The target is a DUF3617 domain-containing protein from Sphingomonas.

Target sequence: MRSLTPFAVLLLLPAMGSAQSLAQERWDVTSTVVDLTVPGAPGFLLRMAKGKSRAEHKCVAPGQSVAALLAPDPKARCRVDKQQIADGRYTQALTCPQKNGAPMQVSRAGTYTAGGFVGRAEMTGQTAKGRMNVVLDQRAARVAGSCKG

Starting binder: QQNFNFNPLDFVRDIFKEAFEEFMDYFKYHYLHHDHHHHHHKKDAFEKLLKAKKEFEKFLKDFD

Co-folded model of the target and the binder:
Amino acid sequence: MRSLTPFAVLLLLPAMGSAQSLAQERWDVTSTVVDLTVPGAPGFLLRMAKGKSRAEHKCVAPGQSVAALLAPDPKARCRVDKQQIADGRYTQALTCPQKNGAPMQVSRAGTYTAGGFVGRAEMTGQTAKGRMNVVLDQRAARVAGSCKG
Amino acid sequence: QQNFNFNPLDFVRDIFKEAFEEFMDYFKYHYLHHDHHHHHHKKDAFEKLLKAKKEFEKFLKDFD
């Protein structure tokens, strides 16, 4: 007479946020000016700029590829025109719009491992005073420390 | 959440800003402190410094 047995529903628990606090790794991307041509820049400024470096601090989930480290700042609104990442080598071409003027072109190439990348970037843009070209050496490495964003 | 900070124009602007600040510190130390016995030479150096500062500020506006 009574015959109803409900099927047990196996609930799949979603991944919990605590894994996200364990997952991020801190990276430094250091860019060093190797050479530059900037029309209208005073000569002393060009000489002082050569060899200067800036470090950028990034937080990246573990297991993410070098593509995550190479991605441009979303605020720059760059288009990725080409990207190849294979066999320990990478290339990337970007077109980055400007408020006033033609878009900048960025060409990057180098080598990578699980520990980061080493390469060169060339940035070219048209300014009001002529064509600008900036050559950077870039290095990305994992660093110690907490990831604060 | 990943943050990628490679912004070509911001990078160039910040590099020049740092370079100019370093130049200003070097220039102040070298010309204004060590050559204050030549008042005509010192006045000329100060005028060149002010002119360079104005030109640099105009130059930076190309990178906004």

Every structure and every effect on binding described here comes from computation, not from experiment.

## Step 1: I15L and F16Y

In the binder's first helix, Ile15 rests against target Val33, Ala49, Lys52 and Arg54, and Phe16 against target Leu36, Val38, Leu45, Leu46 and Ala49. One would expect the edited variant to bind more weakly than the start, which remains the working design. No reliable pose emerges. Tyrosine's hydroxyl may suit this greasy pocket poorly, though the reshaped side chain at 15 could also matter.

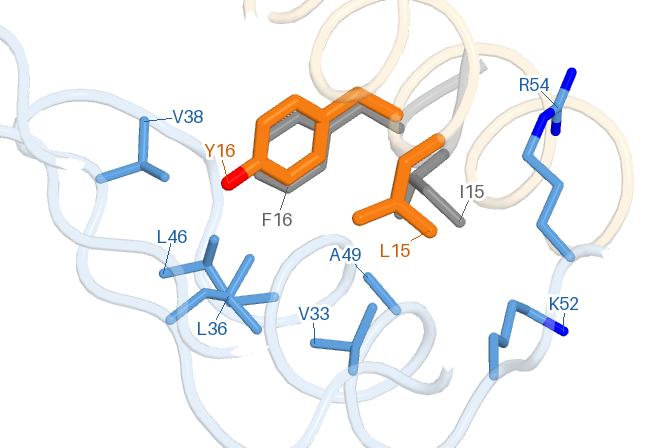
F16Y and I15L near target Val33, Leu36 and Ala49, with old side chains gray, new ones orange and target residues blue. These views use one predicted model apiece and draw its polar contacts as dashes; the text follows the consensus of the predictions, so the two can differ.

## Step 2: F56L, F59A and F63R

In the binder's second helix, Phe56 touches target Leu45, Phe59 covers target Val38, Gly40, Ala41 and Leu45, and Phe63 meets target Met132. The predicted effect is strongly negative, and the edits are dropped. The model cannot place this variant with confidence; losing three rings together probably removes too much nonpolar surface.

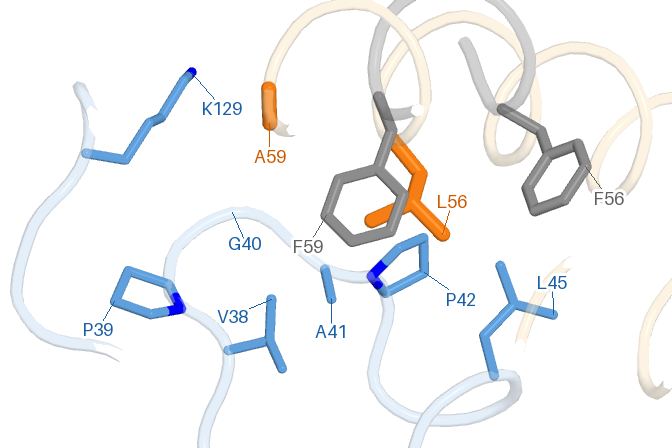
F59A and F56L near target Val38, Ala41 and Leu45.

## Step 3: Q1V and F20I

The binder's terminal Gln1 grazes target Cys59, while its Phe20 lies on target Phe44 and Leu45. All told, the variant is predicted to bind about as before, so the working design stands. Val1 meets target His57, and Ile20 keeps only Leu45. The ring at 20 may be dispensable, unless new contacts offset its loss.

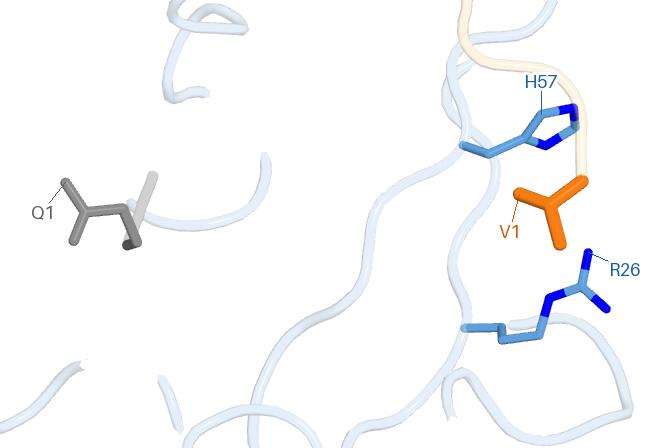
Q1V near target Arg26 and His57, with the old binder laid onto the new pose.

## Step 4: E22W and F59R

Binder Glu22 touches target Met48 and forms a salt bridge with target Lys52; binder Phe59 covers the patch around target Val38. One would expect weaker binding from this pair, which is discarded. With no trustworthy pose, either the lost bridge or a charge on that nonpolar patch could be responsible.

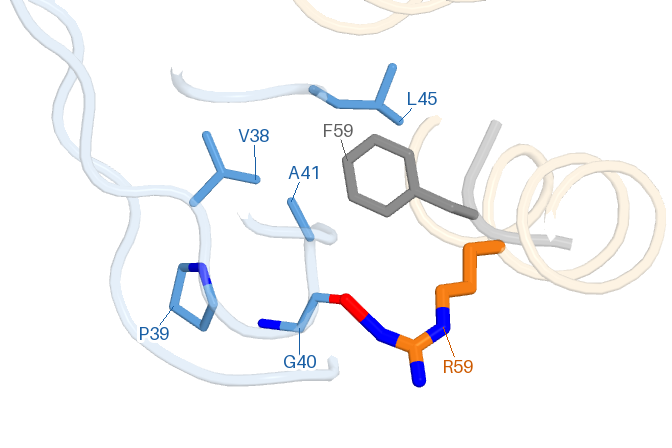
F59R near target Val38, Gly40 and Leu45.

## Step 5: N5K

Asn5, in the binder's opening loop, only brushes target Glu56, Lys58 and Asp73. The computed effect is neutral, and the edit is not kept. Lys5 lies against Asp73 without forming a salt bridge, which may explain why the opposite charge adds little.

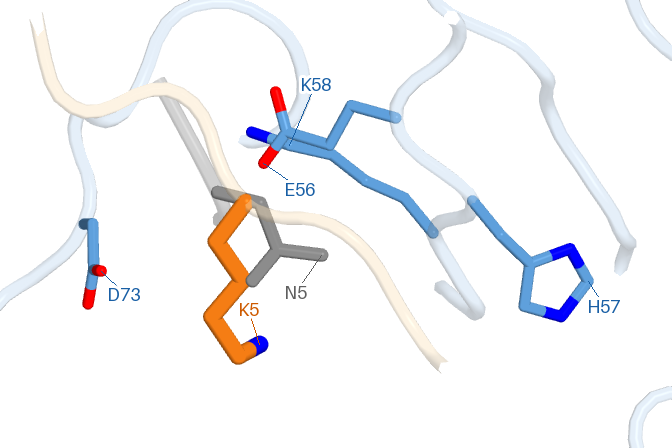
N5K near target Glu56, Lys58 and Asp73.

## Step 6: N5H

Histidine now replaces the same lightly engaged Asn5. All told, modelled binding is about the same, and asparagine stays. His5 also leans on target Asp73, suggesting a tolerant position.

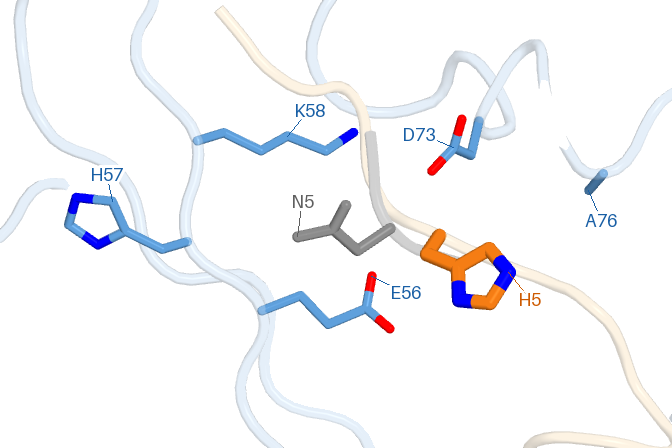
N5H near target Glu56, Lys58 and Asp73.

## Step 7: F4A, I15N and F23I

Binder Phe4 makes a backbone hydrogen bond with target Asp73, Ile15 sits by target Val33 and Ala49, and Phe23 touches target Phe44. One would expect this variant to bind less tightly, and it is set aside. Its pose is uncertain. Polar asparagine on a largely nonpolar seat is a plausible cause, but no edit is isolated.

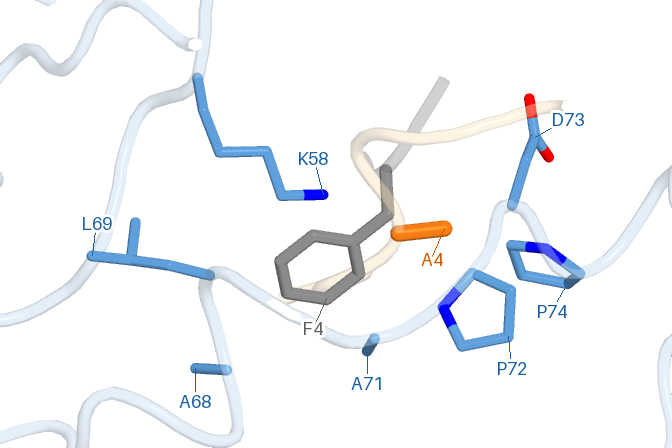
F4A near target Pro72, Asp73 and Pro74.

## Step 8: N5Y and F23E

Binder Asn5 skims the target around Asp73, and Phe23 rests on target Phe44. The predicted effect is neutral, leaving the working design unchanged. Tyr5 touches Asp73, while Glu23 reaches both Phe44 and target Met48. Glutamate's methylene groups may supply enough contact to replace the ring.

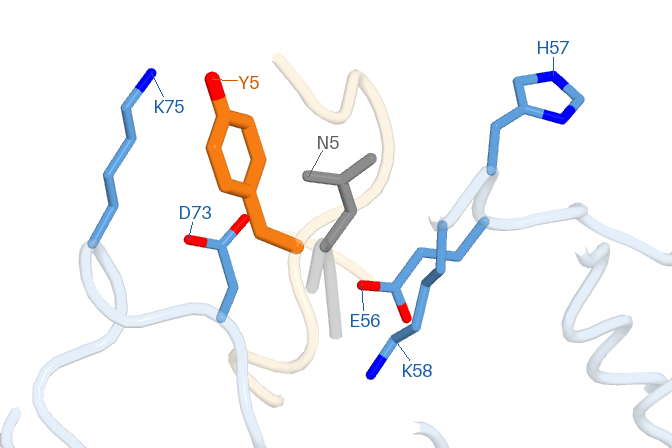
N5Y near target Glu56, Asp73 and Lys75.

## Step 9: L9N and E22D

Binder Leu9 contacts target Gln98 and Met104, and Glu22 contacts target Met48 and Lys52. All told, this variant is expected to bind no differently and is not adopted. Asn9 retains only Gln98; Asp22 loses Met48 but preserves the salt bridge to Lys52. Charge may matter more than reach at 22.

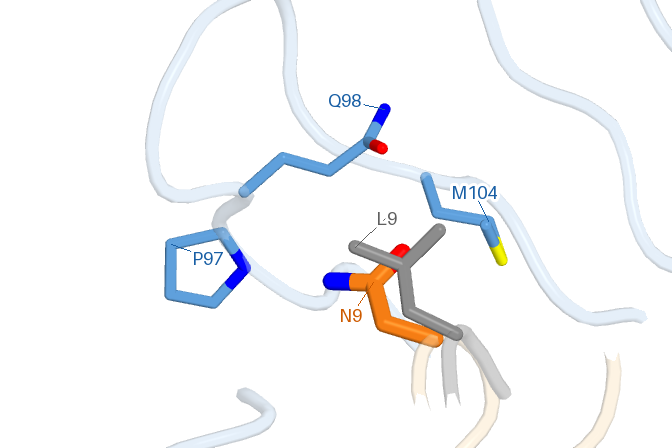
L9N near target Pro97, Gln98 and Met104.

## Step 10: N3R, F16Y and E22S

Binder Asn3 lightly touches target His57, Lys58 and Cys59, Phe16 fills its nonpolar pocket, and Glu22 pairs with target Lys52. One would expect a looser complex, so the edits are abandoned. No dependable pose is found. The added hydroxyl at 16 and the missing charge at 22 are both suspects.

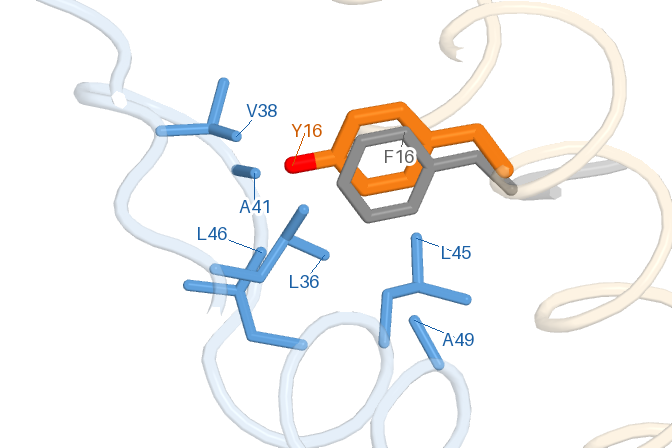
F16Y near target Leu36, Ala41 and Leu46.

## Step 11: F16Y

This edit alone changes binder Phe16, seated among target Leu36, Val38, Leu45, Leu46 and Ala49. Its predicted effect is negative, and phenylalanine stays. The pose is again unresolved, but the pocket likely lacks room or a hydrogen-bond partner for the hydroxyl. F16Y could thus account for steps 1 and 10, leaving their other edits unjudged.

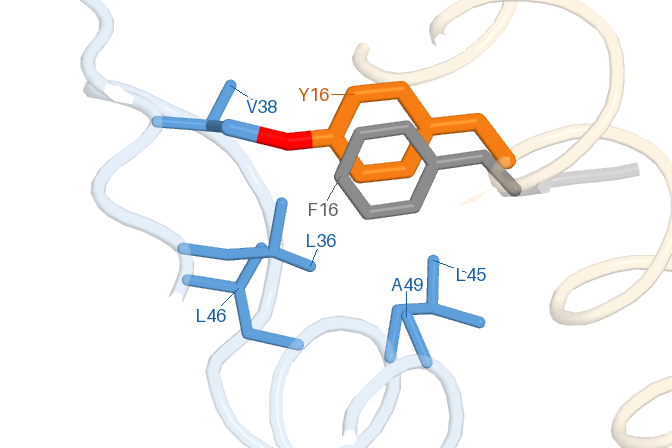
F16Y near target Val38, Leu45 and Ala49.

## Step 12: A52K

Ala52, in the binder's second helix, has no lasting contact with the target. All told, the A52K variant is predicted to bind more strongly and becomes the working design. Binder Lys52 reaches target Phe44, and binder Asp62 gains a salt bridge with target Lys129. Lysine's long carbon chain probably helps by covering the aromatic ring.

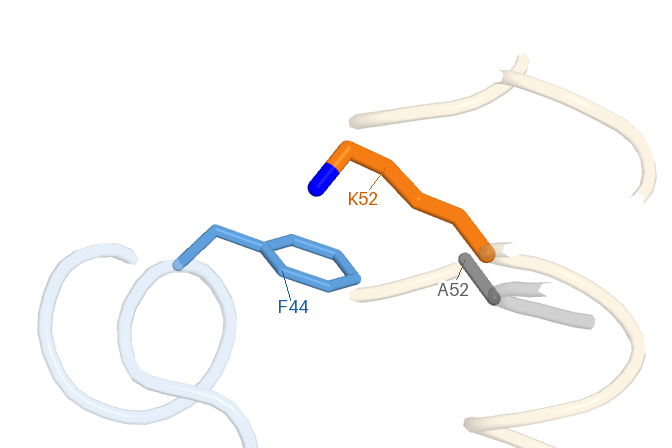
A52K beside target Phe44.

## Step 13: F59L and D62L

Binder Phe59 now touches target Val38, Gly40, Ala41 and Pro42, while Asp62 pairs with target Lys129. One would expect this variant to bind more tightly, and both edits are carried forward. Leu59 keeps Ala41 and Pro42, and Leu62 lies along Lys129. Nonpolar contact may be worth more here than the salt bridge, though neither edit can be credited separately.

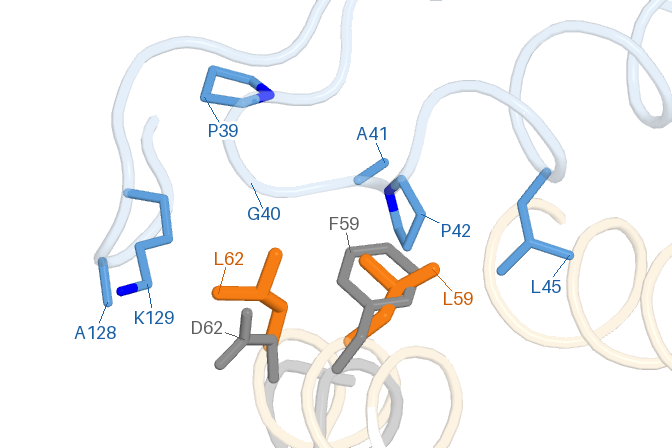
F59L and D62L near target Ala41, Pro42 and Lys129.

## Step 14: D14S and F23A

Binder Asp14 lies against target Arg54, and Phe23 against target Phe44 and Met48. The computed effect is sharply negative, so both edits are rejected. Ser14 hydrogen-bonds to Arg54 and Ala23 keeps both neighbors, but binder Pro8 loses target Met104 and Met123. Lost charge near the arginine or lost bulk at 23 may unsettle the helix.

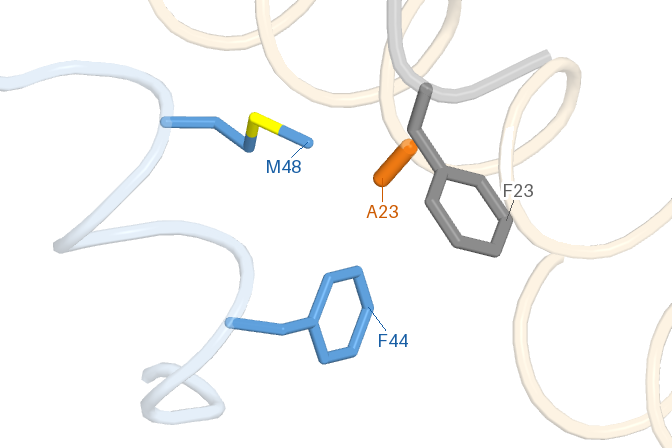
F23A beside target Phe44 and Met48.

## Step 15: A19V and E22Y

Binder Ala19 and Glu22 both touch target Met48 and Lys52, the glutamate through a salt bridge. All told, the variant is predicted to bind far more weakly and is not retained. Val19 adds target Leu45 and Ala49, while Tyr22 keeps only Met48. Valine may crowd a tight spot, and the missing bridge may also cost.

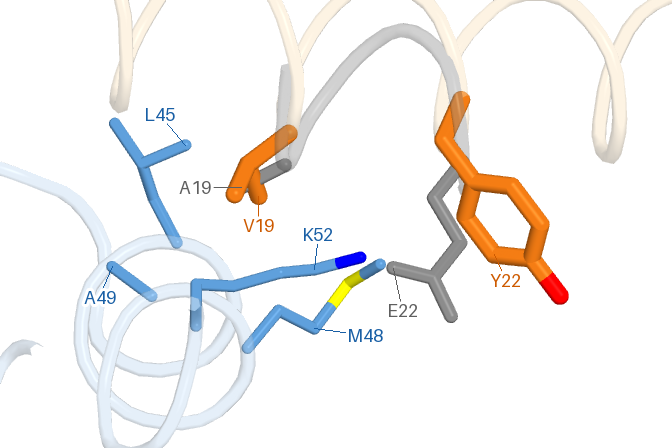
A19V and E22Y near target Met48, Ala49 and Lys52.

## Step 16: F6E, E55Q and F56Y

Binder Phe6 touches target Met123 and Leu136, Glu55 grazes target Pro42 and Phe44, and Phe56 meets target Leu45. One would expect tighter binding, and all three edits join the working design. Glu6 moves to target Lys75 and makes a backbone hydrogen bond with target Ala76. Gln55 settles onto Pro42 and Phe44, and Tyr56 keeps Leu45. An acid near lysine and an uncharged residue on a nonpolar patch could each help, but their shares are unknown.

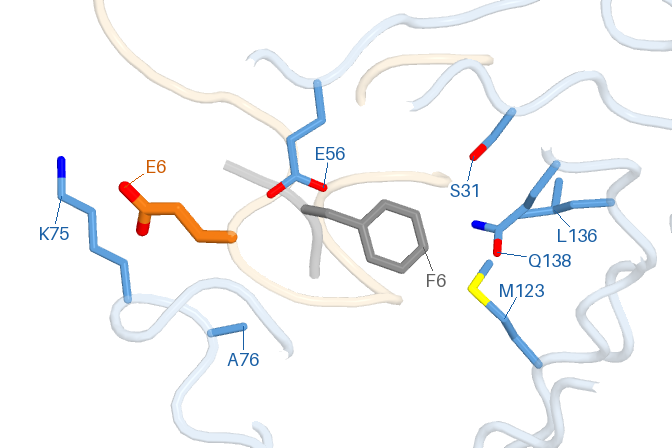
F6E near target Lys75, Ala76 and Met123.

## Step 17: F16H, E18W and F20L

Binder Phe16 occupies its pocket, Glu18 touches target Lys52 and forms a salt bridge with target Arg54, and Phe20 covers target Phe44 and Leu45. The predicted effect is strongly negative, and the working design is unchanged. No credible pose results. Polar histidine may repeat tyrosine's mismatch, possibly compounded by the lost bridge.

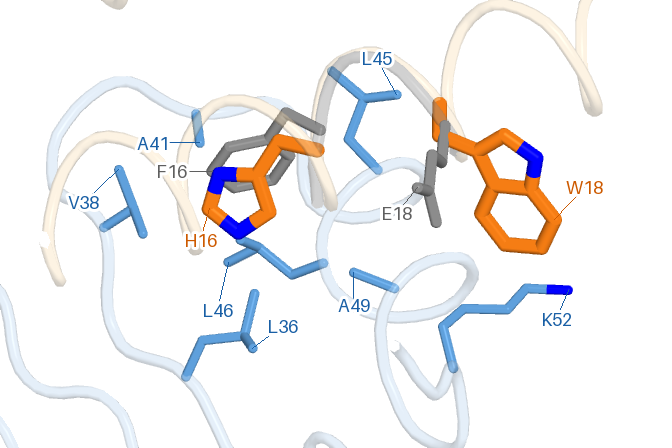
F16H and E18W near target Leu36, Leu45 and Lys52.

## What the target wants

The best design carries F6E, A52K, E55Q, F56Y, F59L and D62L, and is predicted to bind far better than the start.

Final binder: QQNFNENPLDFVRDIFKEAFEEFMDYFKYHYLHHDHHHHHHKKDAFEKLLKKKKQYEKLLKLFD

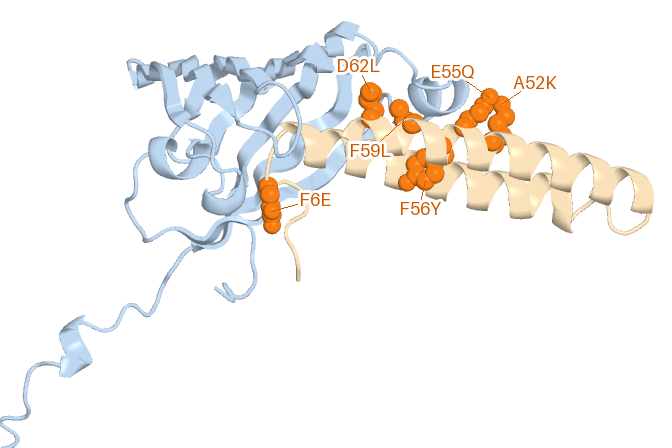
The final complex, with the target pale blue, the binder pale orange and changed side chains as orange spheres.

The predictions favor a nonpolar face on the binder's first helix, built from Pro8, Phe11, Ile15 and Phe16, with a small Ala19. Phenylalanine at 16 has the clearest support, since tyrosine alone is unfavorable. Alongside, acids at binder 14, 18 and 22 complement target Arg54 and Lys52, although their removal is only tested with other edits.

On the second helix, the predictions favor lysine at 52 reaching target Phe44 and, as parts of combined edits, glutamine at 55, an aromatic ring at 56 and leucines at 59 and 62. In the binder's opening loop, position 5 is permissive and glutamate fits at 6. They argue against polar groups in the pocket around binder Phe16, against giving up the acids, and against stripping several rings from the second helix at once.